Swapping side chains in a minibinder for SAR1A

The target is the GTP-binding protein SAR1A from Mesangiospermae.

Target sequence: MLVFWLLSDQVDAVVYLVDAYDKERFAESKKELDALLSDDSLANVPFLILGNKIDIPYAASEDELRFHLGLNNFTTGKGKVNLTDSNVRPLEVFMCSIVRKMGYGDGFKWVSQYIK

Starting binder sequence: QPLAVIIKIKKLPGSSGGGEEEAKMREFTRELTEMAMPIIKEAEEEEDEEDKEFVINTSYLPIRVLVKFPQ

Predicted structure:
Amino acid sequence: MLVFWLLSDQVDAVVYLVDAYDKERFAESKKELDALLSDDSLANVPFLILGNKIDIPYAASEDELRFHLGLNNFTTGKGKVNLTDSNVRPLEVFMCSIVRKMGYGDGFKWVSQYIK
Amino acid sequence: QPLAVIIKIKKLPGSSGGGEEEAKMREFTRELTEMAMPIIKEAEEEEDEEDKEFVINTSYLPIRVLVKFPQ
Repeated sequence: MLVFWLLSDQVDAVVYLVDAYDKERFAESKKELDALLSDDSLANVPFLILGNKIDIPYAASEDELRFHLGLNNFTTGKGKVNLTDSNVRPLEVFMCSIVRKMGYGDGFKWVSQYIK
Repeated sequence: QPLAVIIKIKKLPGSSGGGEEEAKMREFTRELTEMAMPIIKEAEEEEDEEDKEFVINTSYLPIRVLVKFPQ
């Protein structure tokens, strides 16, 4: 069962969860995210970026994370649903705290509008 | 601690689907939070970086989740 999933290239959405407090690793996180964004099989797949651990003081802000992950020109708007006629896949950044159970609900609600 | 957690979501074939758009989104968020987030939290806290794949059967949007740990 699990092996079957790993052999399947078709996905309907990607969620990329990154530690927003661990700023020293942002360059590595960007490199891995860029590899996913460059994957032809994911070219039309919506991306939800979650910056976790905002409960910790001095964790990166949404703007800081977007900047350090190179997403300033990639995000498509948290209210928009009509991007089918462009070469722009839906992509957005939401900040969250898994420990505090905060923030990711809005992100999953946003991405779900692109999952058919 | 992993560098990142990658969740690939796949809507399962033959899902019942349907229902109101607003209700579907609300139910999807609730079920994903209840079933997937604890698993992701445990994976984030563990040193074991093996990929994990599981299926979450929601009432209206069944999904398959792959948790992948980049090197």

All structures and binding effects here are model predictions, so experiments might show something different.

What happens with P70->K? In the starting binder, our first template, this loop proline rests against the target's E32.

Result: The mutant ranks about level with the template and is set aside. The lysine only grazes target R25. Salt bridges form elsewhere, from binder E22 to target K109 and binder E44 to target K53, but other contacts fade, so gains and losses may cancel.

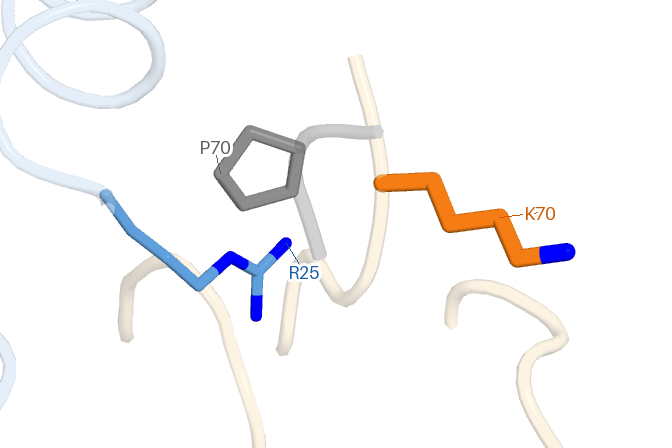
P70->K near target R25, with the old binder laid onto the new pose, the old side chain gray, the new one orange and target residues blue. The close-ups each come from a single predicted structure, whose polar contacts are dashed; the text goes by what most predictions agree on, which may be fewer bonds.

How does E44->L fare? This glutamate in the binder's helix hydrogen-bonds to the target's N52.

Result: The mutant is predicted to bind better and becomes the template. The leucine gives up the hydrogen bond and lightly brushes target L17 and I98, while binder K68 gains a salt bridge to target E32. A nonpolar side chain may suit these greasy neighbors better than a charge does.

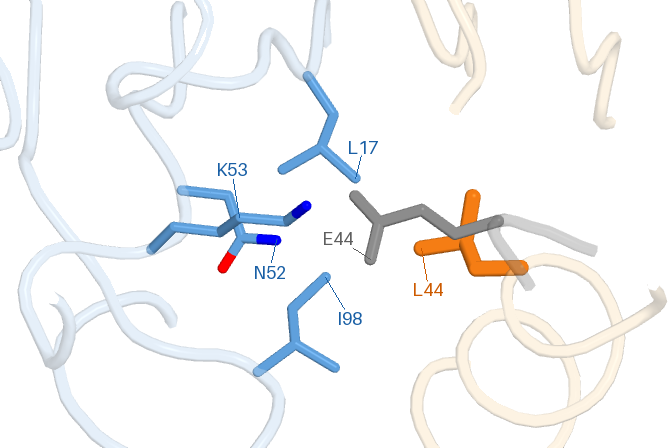
E44->L with target L17, N52, K53 and I98.

What does A4->R do? The alanine sits in the binder's first strand, against the target's Y16.

Result: By the model, this mutant is far less likely to bind, and it is dropped. No reliable pose emerges, so new contacts cannot be read. A long, charged arginine probably cannot fit where a methyl group lay beside the paired strands.

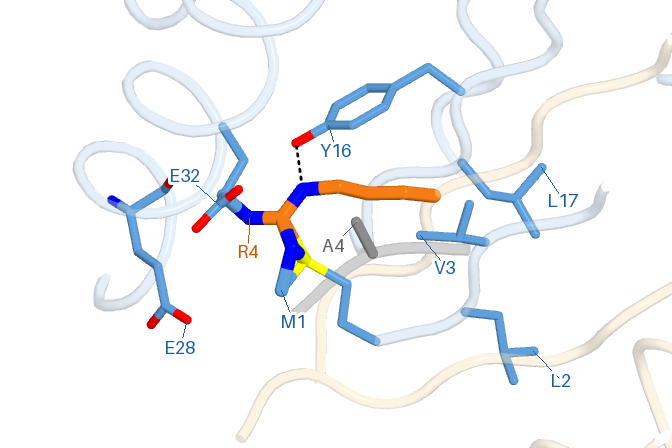
A4->R with nearby target residues, including Y16, L17, E28 and E32.

What follows from F28->W? This phenylalanine in the binder's helix nestles among the target's F108, V111, S112 and I115.

Result: The mutant ranks far worse, and the template keeps F28. The model cannot place this binder with confidence. Tryptophan is also aromatic, but its larger double ring may overfill a site that phenylalanine already fits closely.

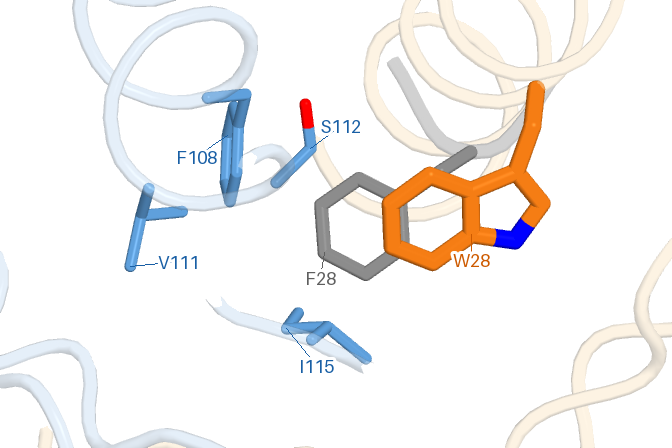
F28->W with target F108, V111, S112 and I115.

How does the model respond to K8->M? The lysine, in the binder's first strand, leans on the target's V11.

Result: The mutant is superior by the score and takes over as the template. Methionine touches the same V11, so the gain does not appear to come from a new partner. More likely, a hydrophobic spot favors an uncharged side chain over one ending in a positive charge.

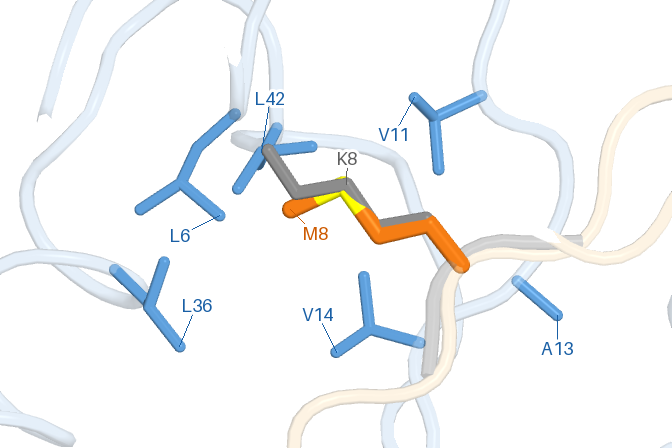
K8->M with target L6, V11, A13, V14, L36 and L42.

What comes of I6->A? This isoleucine in the binder's first strand fits against the target's Y16 and L36.

Result: Predicted binding is far worse, so I6 stays. Alanine scarcely reaches target V15, Y16 and L36, and binder V5 loses its packing on target L17. The binder's helix picks up some contacts, but these apparently cannot make up for the hydrophobic bulk removed from the strand.

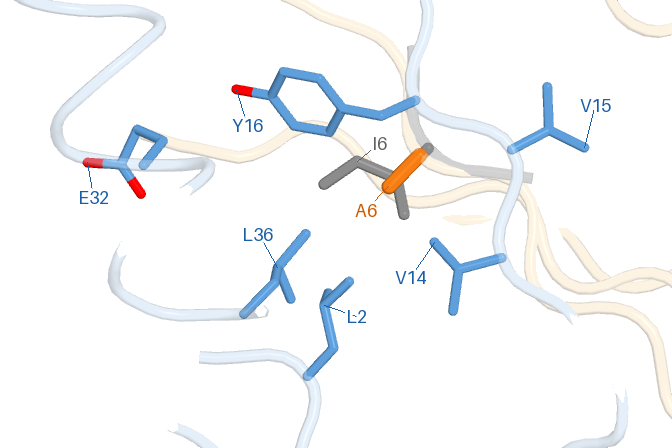
I6->A with nearby target residues, including V15, Y16 and L36.

What about L66->K? In the template, this leucine in the binder's third strand has no lasting contact with the target.

Result: The mutant ranks better and is the new template. The lysine makes no lasting contact either. Elsewhere, binder T29 gains a hydrogen bond to target S112 and binder T33 meets target F108, while a few other contacts disappear. Any benefit seems indirect, and the contacts do not explain it.

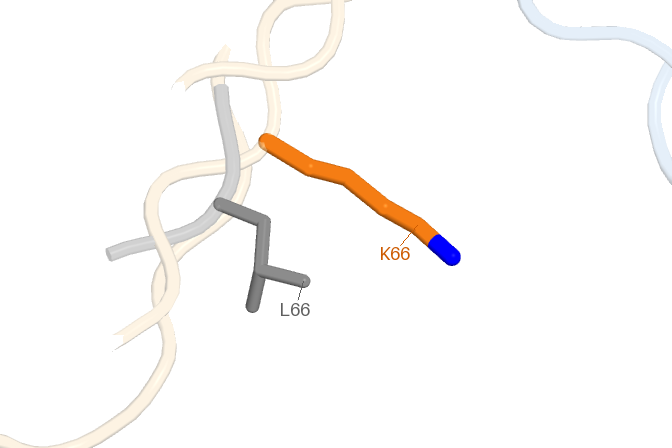
L66->K, with the old binder laid onto the new pose and no target residue near enough to draw.

How does I6->A play out on the template that now carries K66? The binder's isoleucine still lies against target Y16 and L36.

Result: The mutant is inferior by the score, though the drop is smaller than before, and it is discarded. Alanine again makes only faint contact, and binder V5 again loses its packing on target L17. Losses on both templates support the inference that this position needs a sizable hydrophobic side chain.

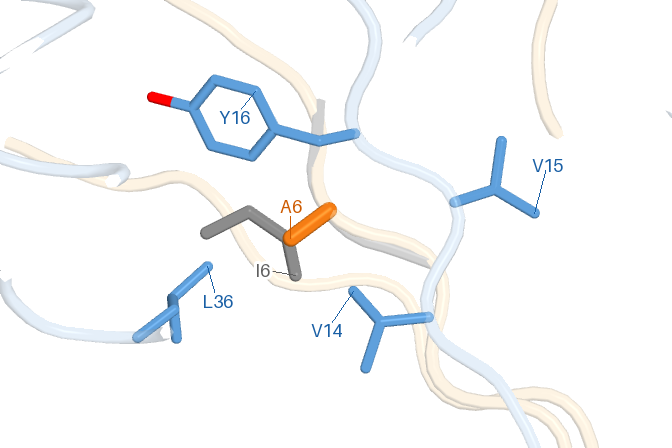
I6->A with target V14, V15, Y16 and L36.

What is the effect of P2->F? This loop proline near the start of the binder just skims the target's R25.

Result: Predicted binding is about the same, and the template stands. Phenylalanine also only skims R25, while contacts along the binder's helix shuffle. A large ring probably adds little where it finds no surface to settle on.

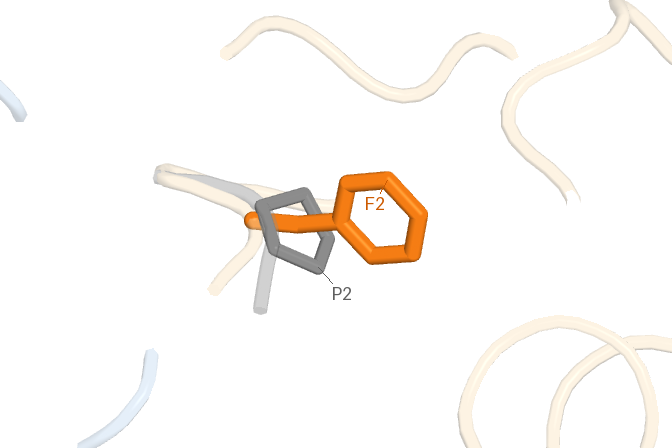
P2->F, with no target residue near enough to draw.

Where does K10->V lead? The lysine, in the binder's first strand, touches the target's Q10.

Result: The ranking hardly moves, so K10 remains. Valine touches both Q10 and V11 on the target, and binder I9 gains packing on target A13 and I115. The added contacts bring no clear advantage, which suggests that this position is tolerant.

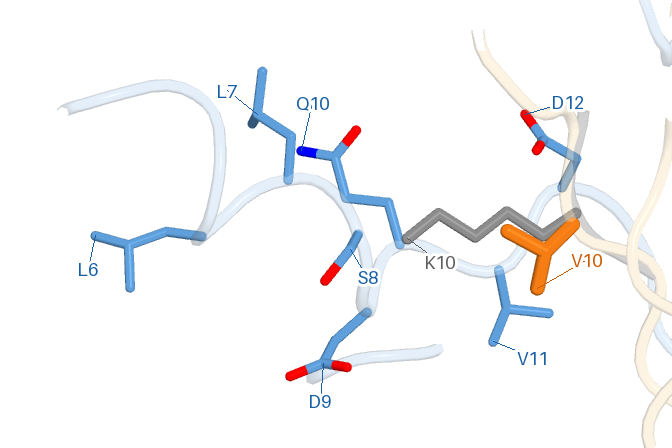
K10->V with the target stretch from L6 to D12, including Q10 and V11.

How does P62->R turn out? This proline in the binder's third strand has no regular partner on the target.

Result: The model finds the mutant more likely to bind, and it becomes the template. Arginine lies against the target's W5, and binder M25 and F28 gain contacts with the target helix around S112, although binder T29 loses its hydrogen bond there. Arginine often pairs well with an aromatic ring, and removing proline may also help the strand. This swap cannot separate the two effects.

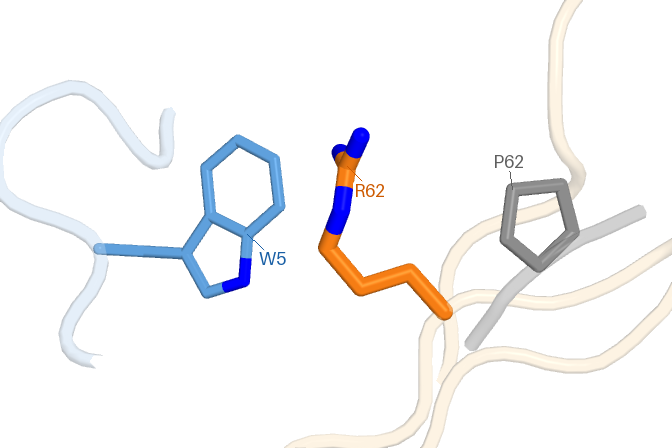
P62->R beside target W5, with the old binder laid onto the new pose.

What does T29->E bring? The threonine, in the binder's helix, rests on the target's F108.

Result: The two designs are about equal by the score, and T29 is kept. Glutamate rests on F108 too, perhaps through the carbon part of its side chain. Its charge gains no salt bridge, even with target K109 nearby.

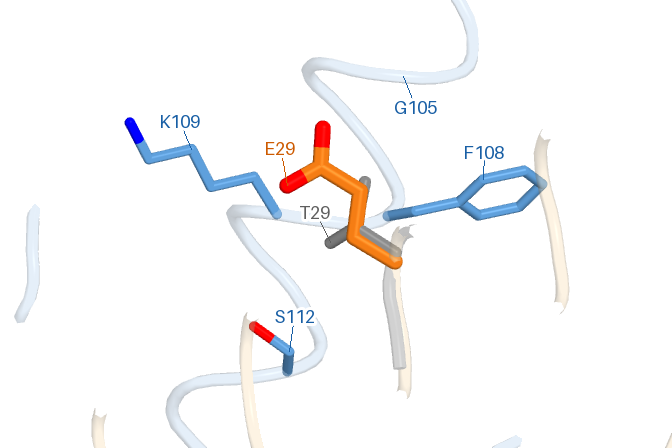
T29->E with target G105, F108, K109 and S112.

What happens with I7->L? This isoleucine in the binder's first strand packs against the target's V15, and their backbones hydrogen-bond.

Result: The mutant is about as likely to bind, by the model, and is not adopted. Leucine keeps both the packing and the backbone pairing. The site seems to accept either shape of a hydrophobic side chain this size.

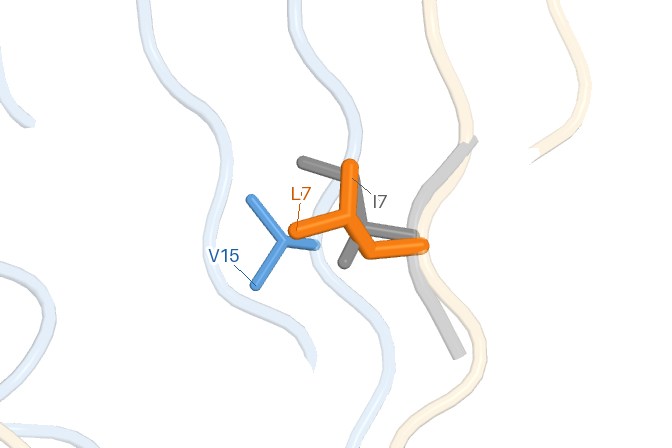
I7->L with target V15.

How does L44->I compare? The leucine introduced into the binder's helix is in light contact with target L17 and I98.

Result: The mutant ranks much like the template, which keeps L44. Isoleucine brushes the same residues, and binder L3 gains a backbone hydrogen bond to target S29. The earlier gain here probably reflects trading a charge for a nonpolar group, with the exact shape mattering little.

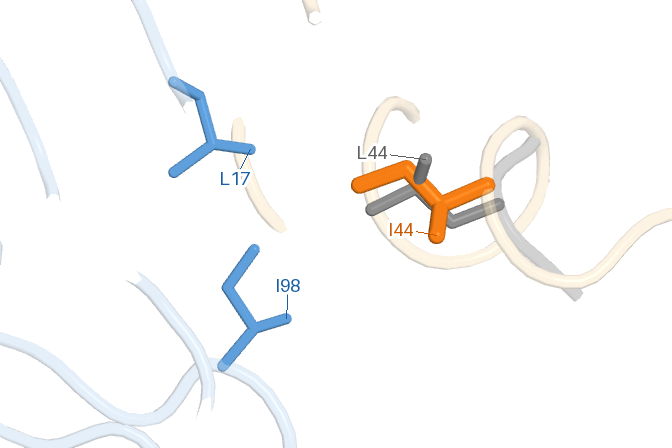
L44->I with target L17 and I98.

What comes of M8->I? The methionine in the binder's first strand sits against the target's V11.

Result: There is no real change in predicted binding, so M8 stays. Isoleucine retains V11 and also reaches target V14. Its match with methionine fits the idea that hydrophobic character is what counts at this position.

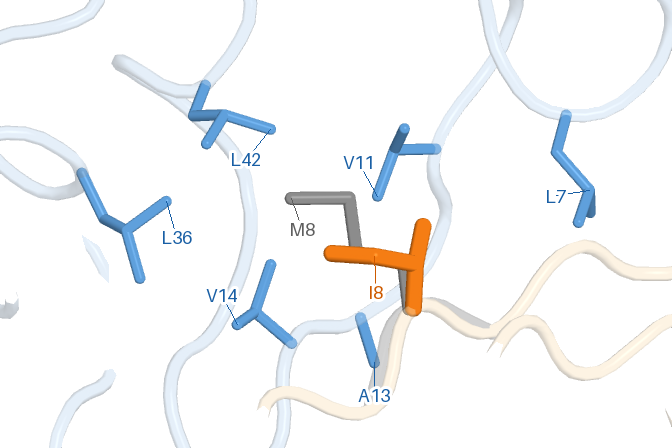
M8->I with target L7, V11, A13, V14, L36 and L42.

What does R64->Q do? In the template, this arginine in the binder's third strand makes no consistent contact with the target.

Result: The mutant ties with the template, roughly, and is left behind. Glutamine touches target V3 and L7, but a polar amide may gain little from these nonpolar partners.

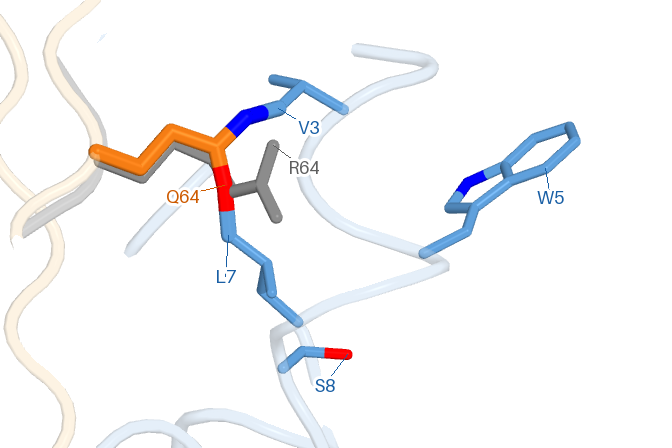
R64->Q with target V3, W5, L7 and S8.

How does E21->D fare? This glutamate in the binder's helix only just reaches the target's Q113.

Result: The score is essentially unchanged, and E21 is retained. The shorter aspartate keeps the charge but loses that faint contact, which was probably contributing little.

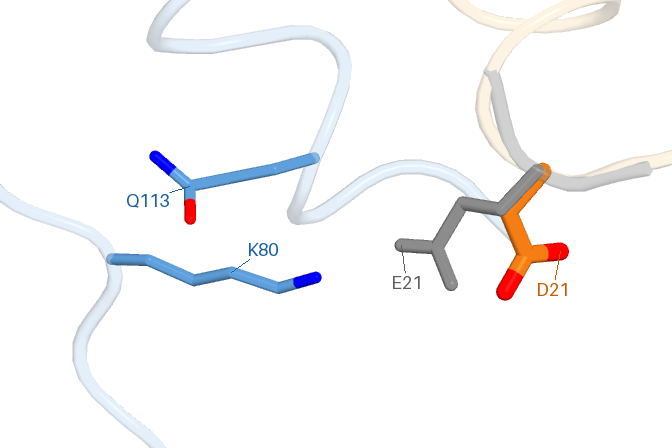
E21->D with target K80 and Q113.

The best design overall carries E44->L + K8->M + L66->K + P62->R. It ranks far better than the starting binder, and the model is confident in its interface.

Final binder sequence: QPLAVIIMIKKLPGSSGGGEEEAKMREFTRELTEMAMPIIKEALEEEDEEDKEFVINTSYLRIRVKVKFPQ

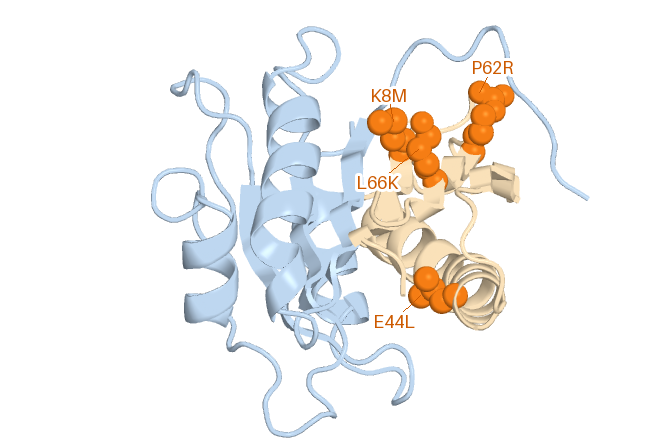
The final complex, with the target pale blue, the binder pale orange and the side chains that differ from the start as orange spheres.

For this target, the predictions favor a binder strand that pairs with the target's own, with backbone hydrogen bonds from binder V5 to target L17, binder I7 to target V15, and binder I9 to target D12 and A13. Along that strand, they favor a small alanine at position 4 against target Y16, a bulky isoleucine at 6 against target Y16 and L36, isoleucine or leucine at 7, and methionine or isoleucine at 8 beside target V11.

The binder's helix supplies another, largely hydrophobic surface. F28 fits against target V111, S112 and I115, while binder L32 and M37, neither of them swapped here, cover target F108. The model prefers leucine or isoleucine to glutamate at binder position 44. In the third strand it favors arginine at 62 against target W5 and, for unclear reasons, lysine at 66. Binder K68 adds a salt bridge to target E32.

The predictions argue most strongly against arginine at binder position 4, tryptophan at 28 and alanine at 6, which suggests avoiding both crowding and hollowing out the closely packed sites. Binder positions 2, 10, 21, 29, 64 and 70 tolerate the swaps tried, and extra contacts alone do not reliably improve predicted binding.